Biochemist: Our target is an archaeal DUF3860 domain-containing protein, or possibly one domain of it.

Target sequence: MGRKRWTPERQRTLKEADWIVGWLRQNGPATTRSIIQAMNTEGIELRANVLNKALRKSPFIVHCGYQELEGVELSLWDFDRSAPSTTETQSN

Starting minibinder, 67 residues: SPRELYLREAAMHLAIMLKALFLQYLTERLVREYGLSPAARRAIESVFDAIIDPDLREFEEYRRRNQ

Predicted starting complex, target first:
Amino acid sequence: MGRKRWTPERQRTLKEADWIVGWLRQNGPATTRSIIQAMNTEGIELRANVLNKALRKSPFIVHCGYQELEGVELSLWDFDRSAPSTTETQSN
Amino acid sequence: SPRELYLREAAMHLAIMLKALFLQYLTERLVREYGLSPAARRAIESVFDAIIDPDLREFEEYRRRNQ
């Protein structure tokens, strides 16, 4: 287990993460539930609490506030398009 | 492009976070299922940290190289 550097599980997780970020960039801002629903249609299974924790840890994802739906406040997430890394200095 | 690179960095970091959270879940399940001691829990956590830390270092190196 610890001898593998390029496991199928690592490739699959990266592919899933890439899909989530890409989807959020195109469709954000979106609730964790909306993201989970979209993931399920692609056959990606992930618990909402796990996704929520992962999004909260990301410096590339912004918590945009809340959306009220049928009396329940749902967290809103979006891809951070204004991150400092997009202002790269030009080498001269 | 800088936007494609930023998306890639975001995906790499998110993948690492999902992996770390899965390992945390496994630790909690093992502790609960087998009644592991605090010392055994710490040993498992140390092994999982050793798995995650290289991924984080690789991510940071990737980010530095592509700025």

What does the site look like?

Structural biologist: It combines helices and loops, with hydrophobic residues such as Val21, Ala54, Phe60 and Phe79 among charged ones such as Arg10 and Asp18. The binder lays its first helix across them, and its second helix adds a few contacts. None of these binders has been made or assayed, so structures and outcomes alike are predictions.

Biochemist: Is Ala10Val, in the binder's first helix, an upgrade?

Structural biologist: Yes, a predicted upgrade. Alanine rests against the target's Val21 and Phe60, and valine reaches Phe79 as well, probably filling that hydrophobic patch better. Neighboring contacts shift too, with gains and losses. This candidate becomes the best design so far.

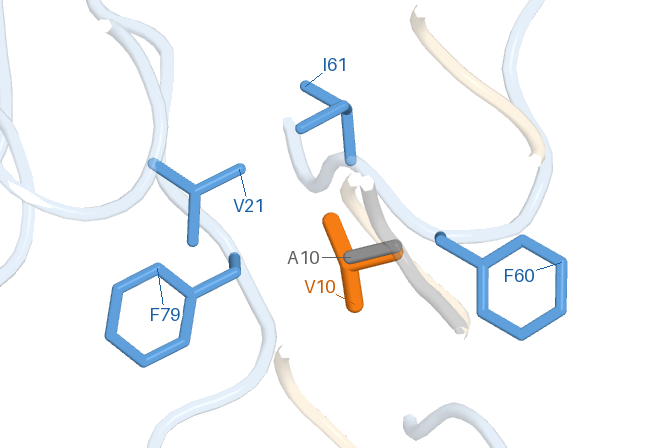
Ala10Val, with the old side chain gray, the new one orange, and target residues Val21, Phe60, Ile61 and Phe79 blue. Dashes in these pictures mark polar contacts in a single prediction; the discussion ignores those that don't recur across predictions.

Biochemist: Does adding Leu21Lys retain, exceed or fall short of that design's binding?

Structural biologist: It falls far short in the prediction. Leucine, farther along the first helix, lies against the target's Lys53 and Ala54. With lysine, the binder cannot be placed reliably. A positive charge beside Lys53 may be the trouble.

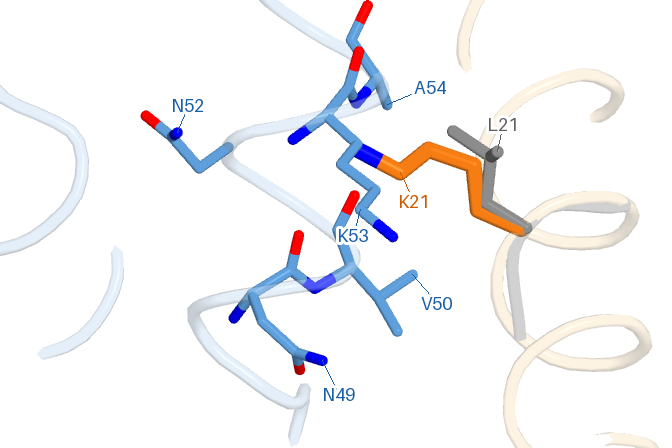
Leu21Lys laid onto the earlier pose, near target Val50, Lys53 and Ala54.

Biochemist: Does the Leu21Ala candidate hold on to the target more tightly?

Structural biologist: Seemingly yes, as modelled. Alanine keeps the contacts with the target's Lys53 and Ala54 and adds Val50, while the binder's Tyr6, Met17 and Leu18 each gain packing. A smaller side chain may let the helix settle more snugly. The best design so far now carries Val10 and Ala21.

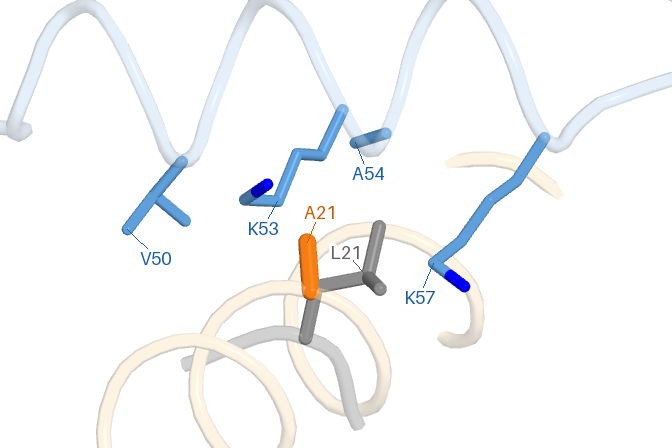
Leu21Ala with target Val50, Lys53, Ala54 and Lys57.

Biochemist: Is that design going to bind worse with Phe22Tyr next door?

Structural biologist: No, it is expected to bind about equally. Phenylalanine only grazes the target's Val50, whereas tyrosine leans on it, but the binder's Tyr6 loses touch with target Phe60. The changes may offset each other, and Phe22 stays.

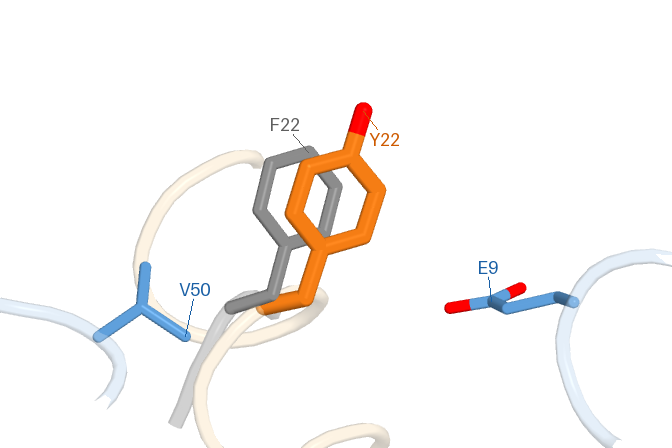
Phe22Tyr with target Glu9 and Val50.

Biochemist: Would His13Asp, midway along the first helix, be an upgrade?

Structural biologist: No, a large predicted downgrade. Histidine hydrogen-bonds to the target's Ser58 and nestles against the loop from Ser58 to Phe60. With aspartate the binder sits differently, and the new residue forms a salt bridge with target Arg10 and a hydrogen bond with Thr13. A short, charged group apparently cannot stand in for the ring at that loop.

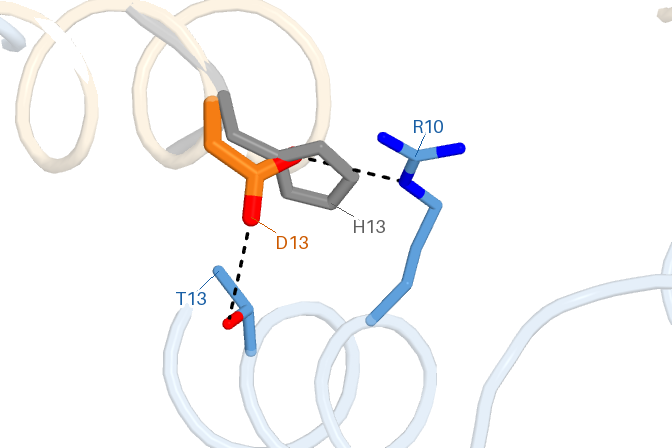
His13Asp with target Arg10 and Thr13, the old binder laid onto the new pose.

Biochemist: Does Ala11Pro match, exceed or fall short of the best design so far?

Structural biologist: Its computed binding falls far short. Alanine fits against the target's Ala17 and Asp18, while the proline candidate has no dependable binding position. Proline lacks the backbone hydrogen that helical bonding needs, so it probably distorts the first helix.

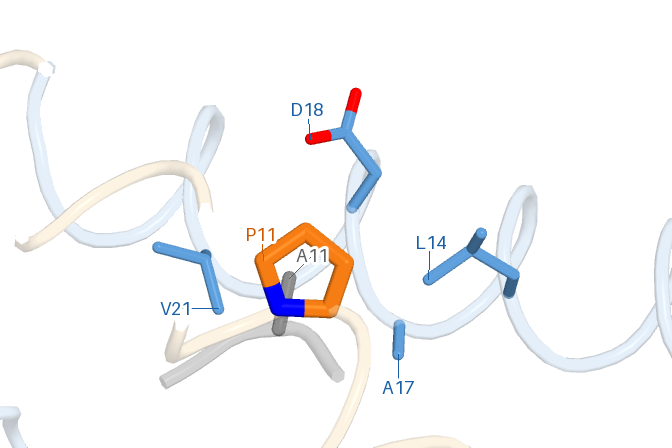
Ala11Pro laid onto the earlier pose, near target Leu14, Ala17, Asp18 and Val21.

Biochemist: Does Arg3Trp, near the start of that helix, tighten the grip?

Structural biologist: Seemingly not; the modelled grip stays similar. Arginine hydrogen-bonds to the target backbone at Arg81 and Ala83. Tryptophan instead lies against Phe79, Arg81 and Pro84, and the binder's Val10 loses its Phe79 contact. It looks like an even exchange of polar bonds for packing, and Arg3 is kept.

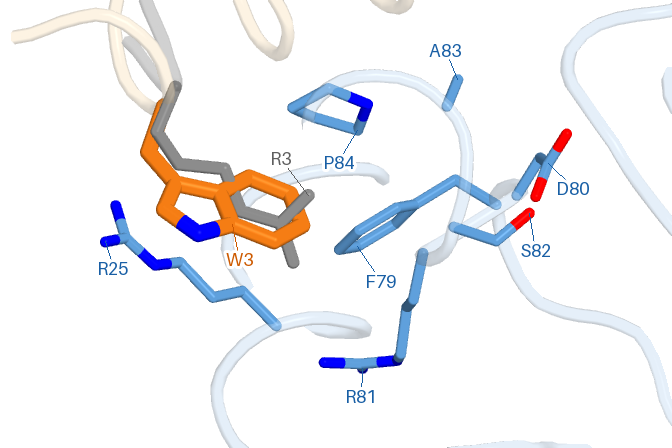
Arg3Trp with target Arg25 and the stretch from Phe79 to Pro84.

Biochemist: In the second helix, is Glu58His going to make binding worse?

Structural biologist: No, predicted binding is about equal. Glutamate forms a salt bridge with the target's Arg10, and histidine finds no lasting partner. The binder's Asp55 also pairs with Arg10, which may make this bridge dispensable. The replacement is not carried forward.

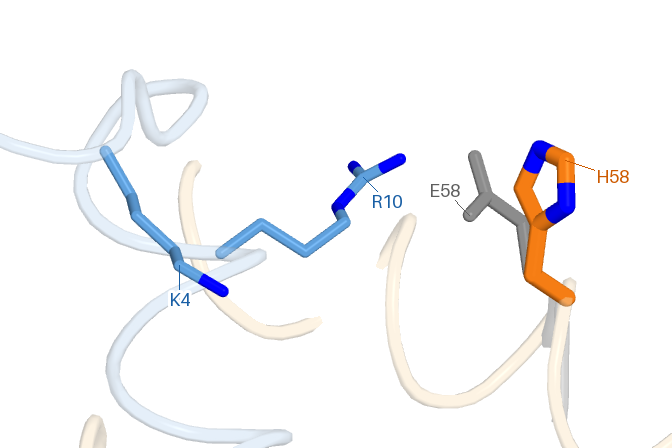
Glu58His with target Lys4 and Arg10.

Biochemist: Back in the first helix, is Leu18Phe an upgrade?

Structural biologist: No, a large downgrade in the prediction. Leucine tucks among the target's Thr13, Ala17, Leu46, Leu51 and Ala54. Phenylalanine makes no consistent contact, and the binder's Leu14 comes off target Ile20. The pocket seems to accommodate a branched chain but not a larger, rigid ring.

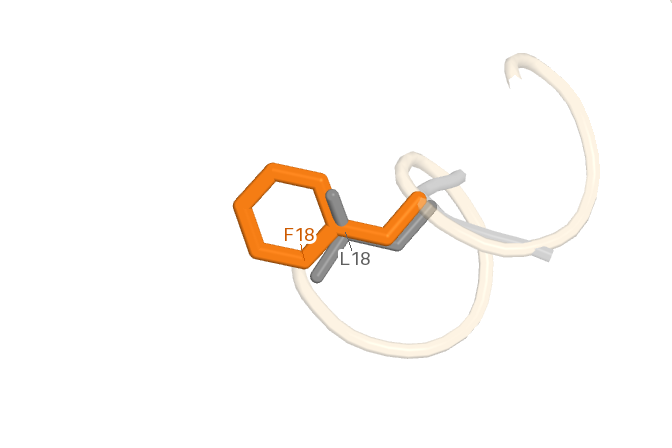
Leu18Phe, with the old binder laid onto the new pose.

Biochemist: Beside it, does Met17Phe retain, exceed or fall short of the binding of the best design so far?

Structural biologist: It is predicted to fall short. Methionine lies along the target's Ala54, Lys57 and Ser58, and phenylalanine keeps these and adds Pro59. However, the binder's His13 stops packing against Ser58, and its Gln24 loses a hydrogen bond to Lys57. The ring may gain its contact by disturbing its neighbors.

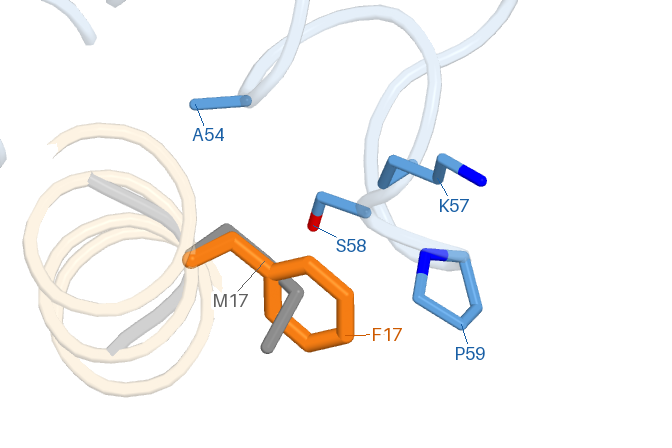
Met17Phe with target Ala54, Lys57, Ser58 and Pro59.

Biochemist: Does the Ala11Arg candidate hold on more tightly?

Structural biologist: Seemingly not; its computed grip is much the same. Alanine touches the target's Ala17 and Asp18, while arginine touches Asp18 and Val21 and forms a salt bridge with Asp18. Despite further gains elsewhere, the binder's Leu7 and Val10 lose target Val21, and its Asp55 loses the bridge to Arg10. These effects plausibly cancel, and Ala11 remains.

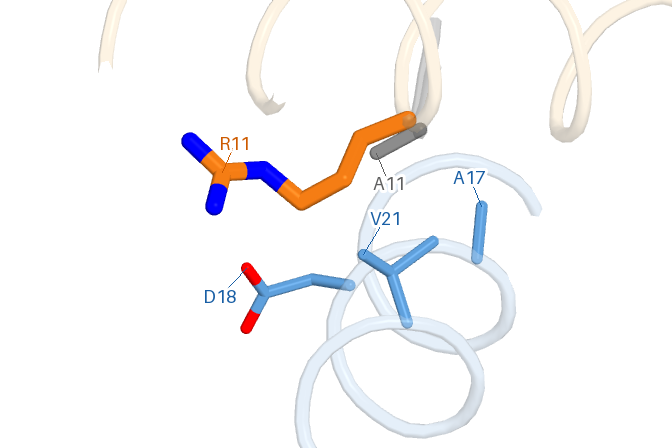
Ala11Arg with target Ala17, Asp18 and Val21.

Biochemist: Is the candidate with Tyr25Gln, late in the first helix, going to bind worse?

Structural biologist: No, about equally, by prediction. Tyrosine hydrogen-bonds to the target's Arg47 and rests on Arg47 and Val50. Glutamine hydrogen-bonds to Asn49 instead, suggesting that this area offers alternative polar partners. Tyr25 stays.

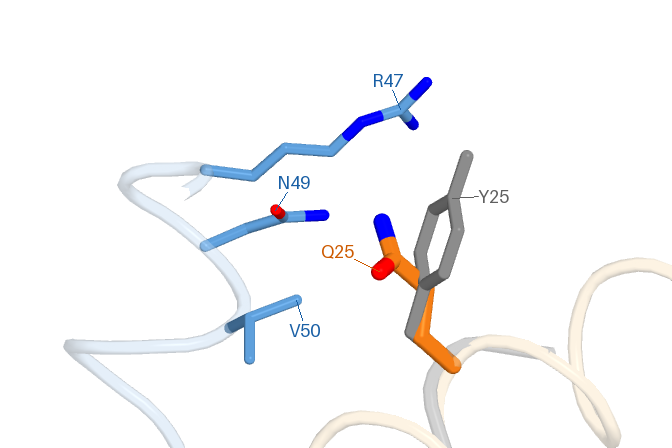
Tyr25Gln with target Arg47, Asn49 and Val50.

Biochemist: Is Pro2Glu, at the tip of that helix, an upgrade?

Structural biologist: No, more of a sidegrade as modelled. Proline just brushes the target's Pro84. Glutamate makes fuller contact there but forms no salt bridge, and the binder's Val10 slips off target Phe79. Pro2 is kept.

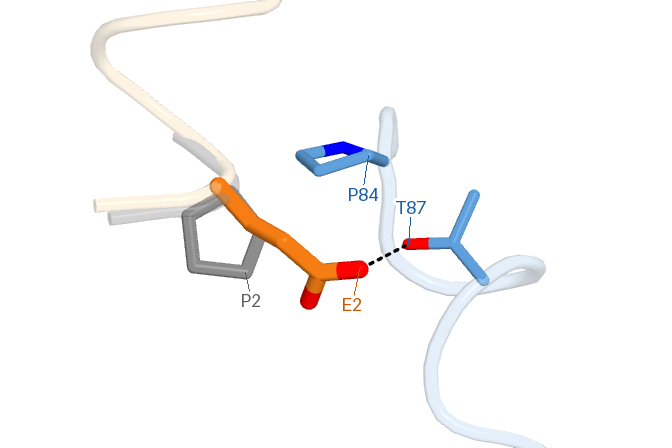
Pro2Glu with target Pro84 and Thr87.

Biochemist: With Tyr6Phe, does binding match, exceed or fall short of the best design so far?

Structural biologist: Predicted binding falls far short. Tyrosine sits against the target's Phe60, Ala83 and Pro84 and hydrogen-bonds to the backbone of Asp80. With phenylalanine, no convincing arrangement of the complex emerges. Only the hydroxyl is removed, so its hydrogen bond likely anchors this end of the first helix.

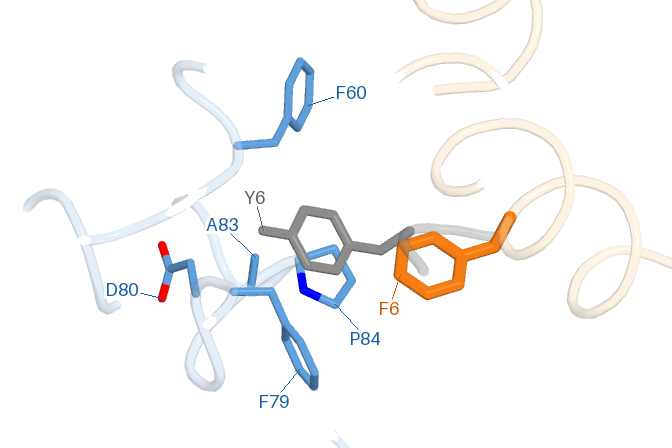
Tyr6Phe laid onto the earlier pose, near target Phe60, Phe79, Asp80, Ala83 and Pro84.

Biochemist: Does Pro2Ile give a tighter hold?

Structural biologist: Seemingly not; the predicted hold stays similar, and Pro2 remains. Like glutamate, isoleucine turns proline's glancing contact with target Pro84 into packing, while the binder's Val10 loses Phe79. Charged and hydrophobic replacements behave alike, so this position appears to contribute little.

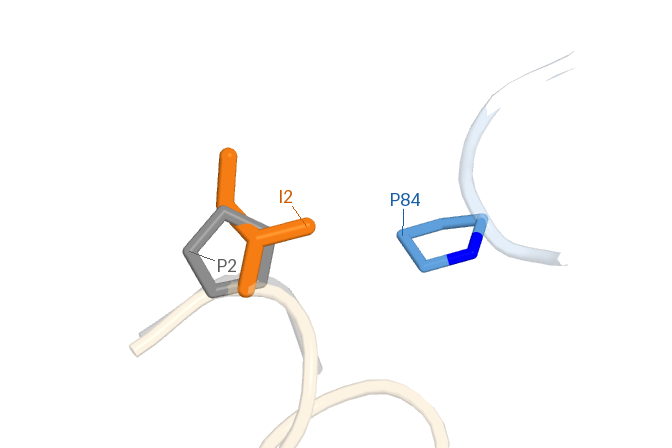
Pro2Ile with target Pro84.

Biochemist: Is the Glu58Arg candidate going to bind worse?

Structural biologist: Yes, it is expected to bind worse. Glutamate's salt bridge with target Arg10 disappears, arginine makes no stable contact, and the binder adopts a different pose. Since histidine loses the same bridge with little effect, repulsion from Arg10 is a likelier cause than the missing bridge alone.

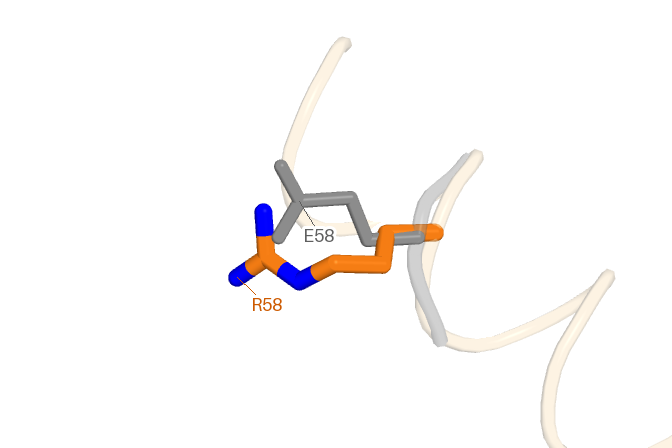
Glu58Arg, with the old binder laid onto the new pose.

Biochemist: Which design comes out best overall?

Structural biologist: The one with Ala10Val and Leu21Ala. It is predicted to bind far better than the start, and its interface is modelled with confidence.

Final sequence: SPRELYLREVAMHLAIMLKAAFLQYLTERLVREYGLSPAARRAIESVFDAIIDPDLREFEEYRRRNQ

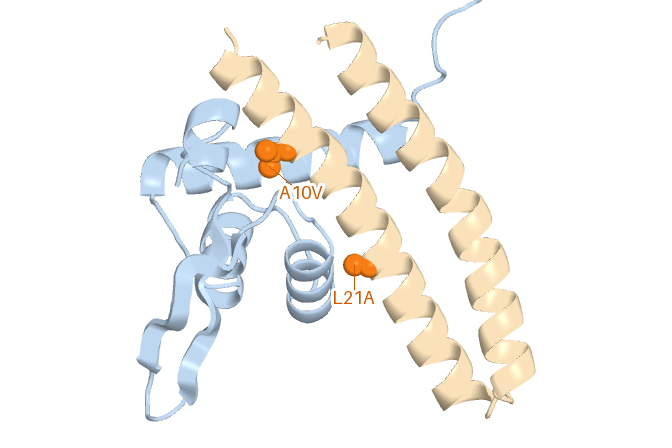
The whole final complex, with the target pale blue, the binder pale orange, and the side chains from Ala10Val and Leu21Ala as orange spheres.

Biochemist: So what does this target want from a binder?

Structural biologist: The predictions favor a helix whose hydrophobic side chains are closely matched to the site in size. That means valine at binder position 10 against the target's Val21, Phe60 and Phe79, leucine at 18 in the pocket by Leu46 and Leu51, flexible methionine at 17, and small alanine at 21 against Val50, Lys53 and Ala54. They also favor rings that both pack and hydrogen-bond to the target's loops: the binder's Tyr6 to the Asp80 backbone, and its His13 to Ser58.

Binder positions 2, 3, 22 and 25 tolerate the replacements tried, as do 11 with arginine and 58 with histidine, but a new contact alone does not ensure better predicted binding. The predictions argue against proline at 11, phenylalanine at 17 or 18, aspartate at 13, removing the hydroxyl at 6, and positive charge at 21 or 58, which face the target's Lys53 and Arg10.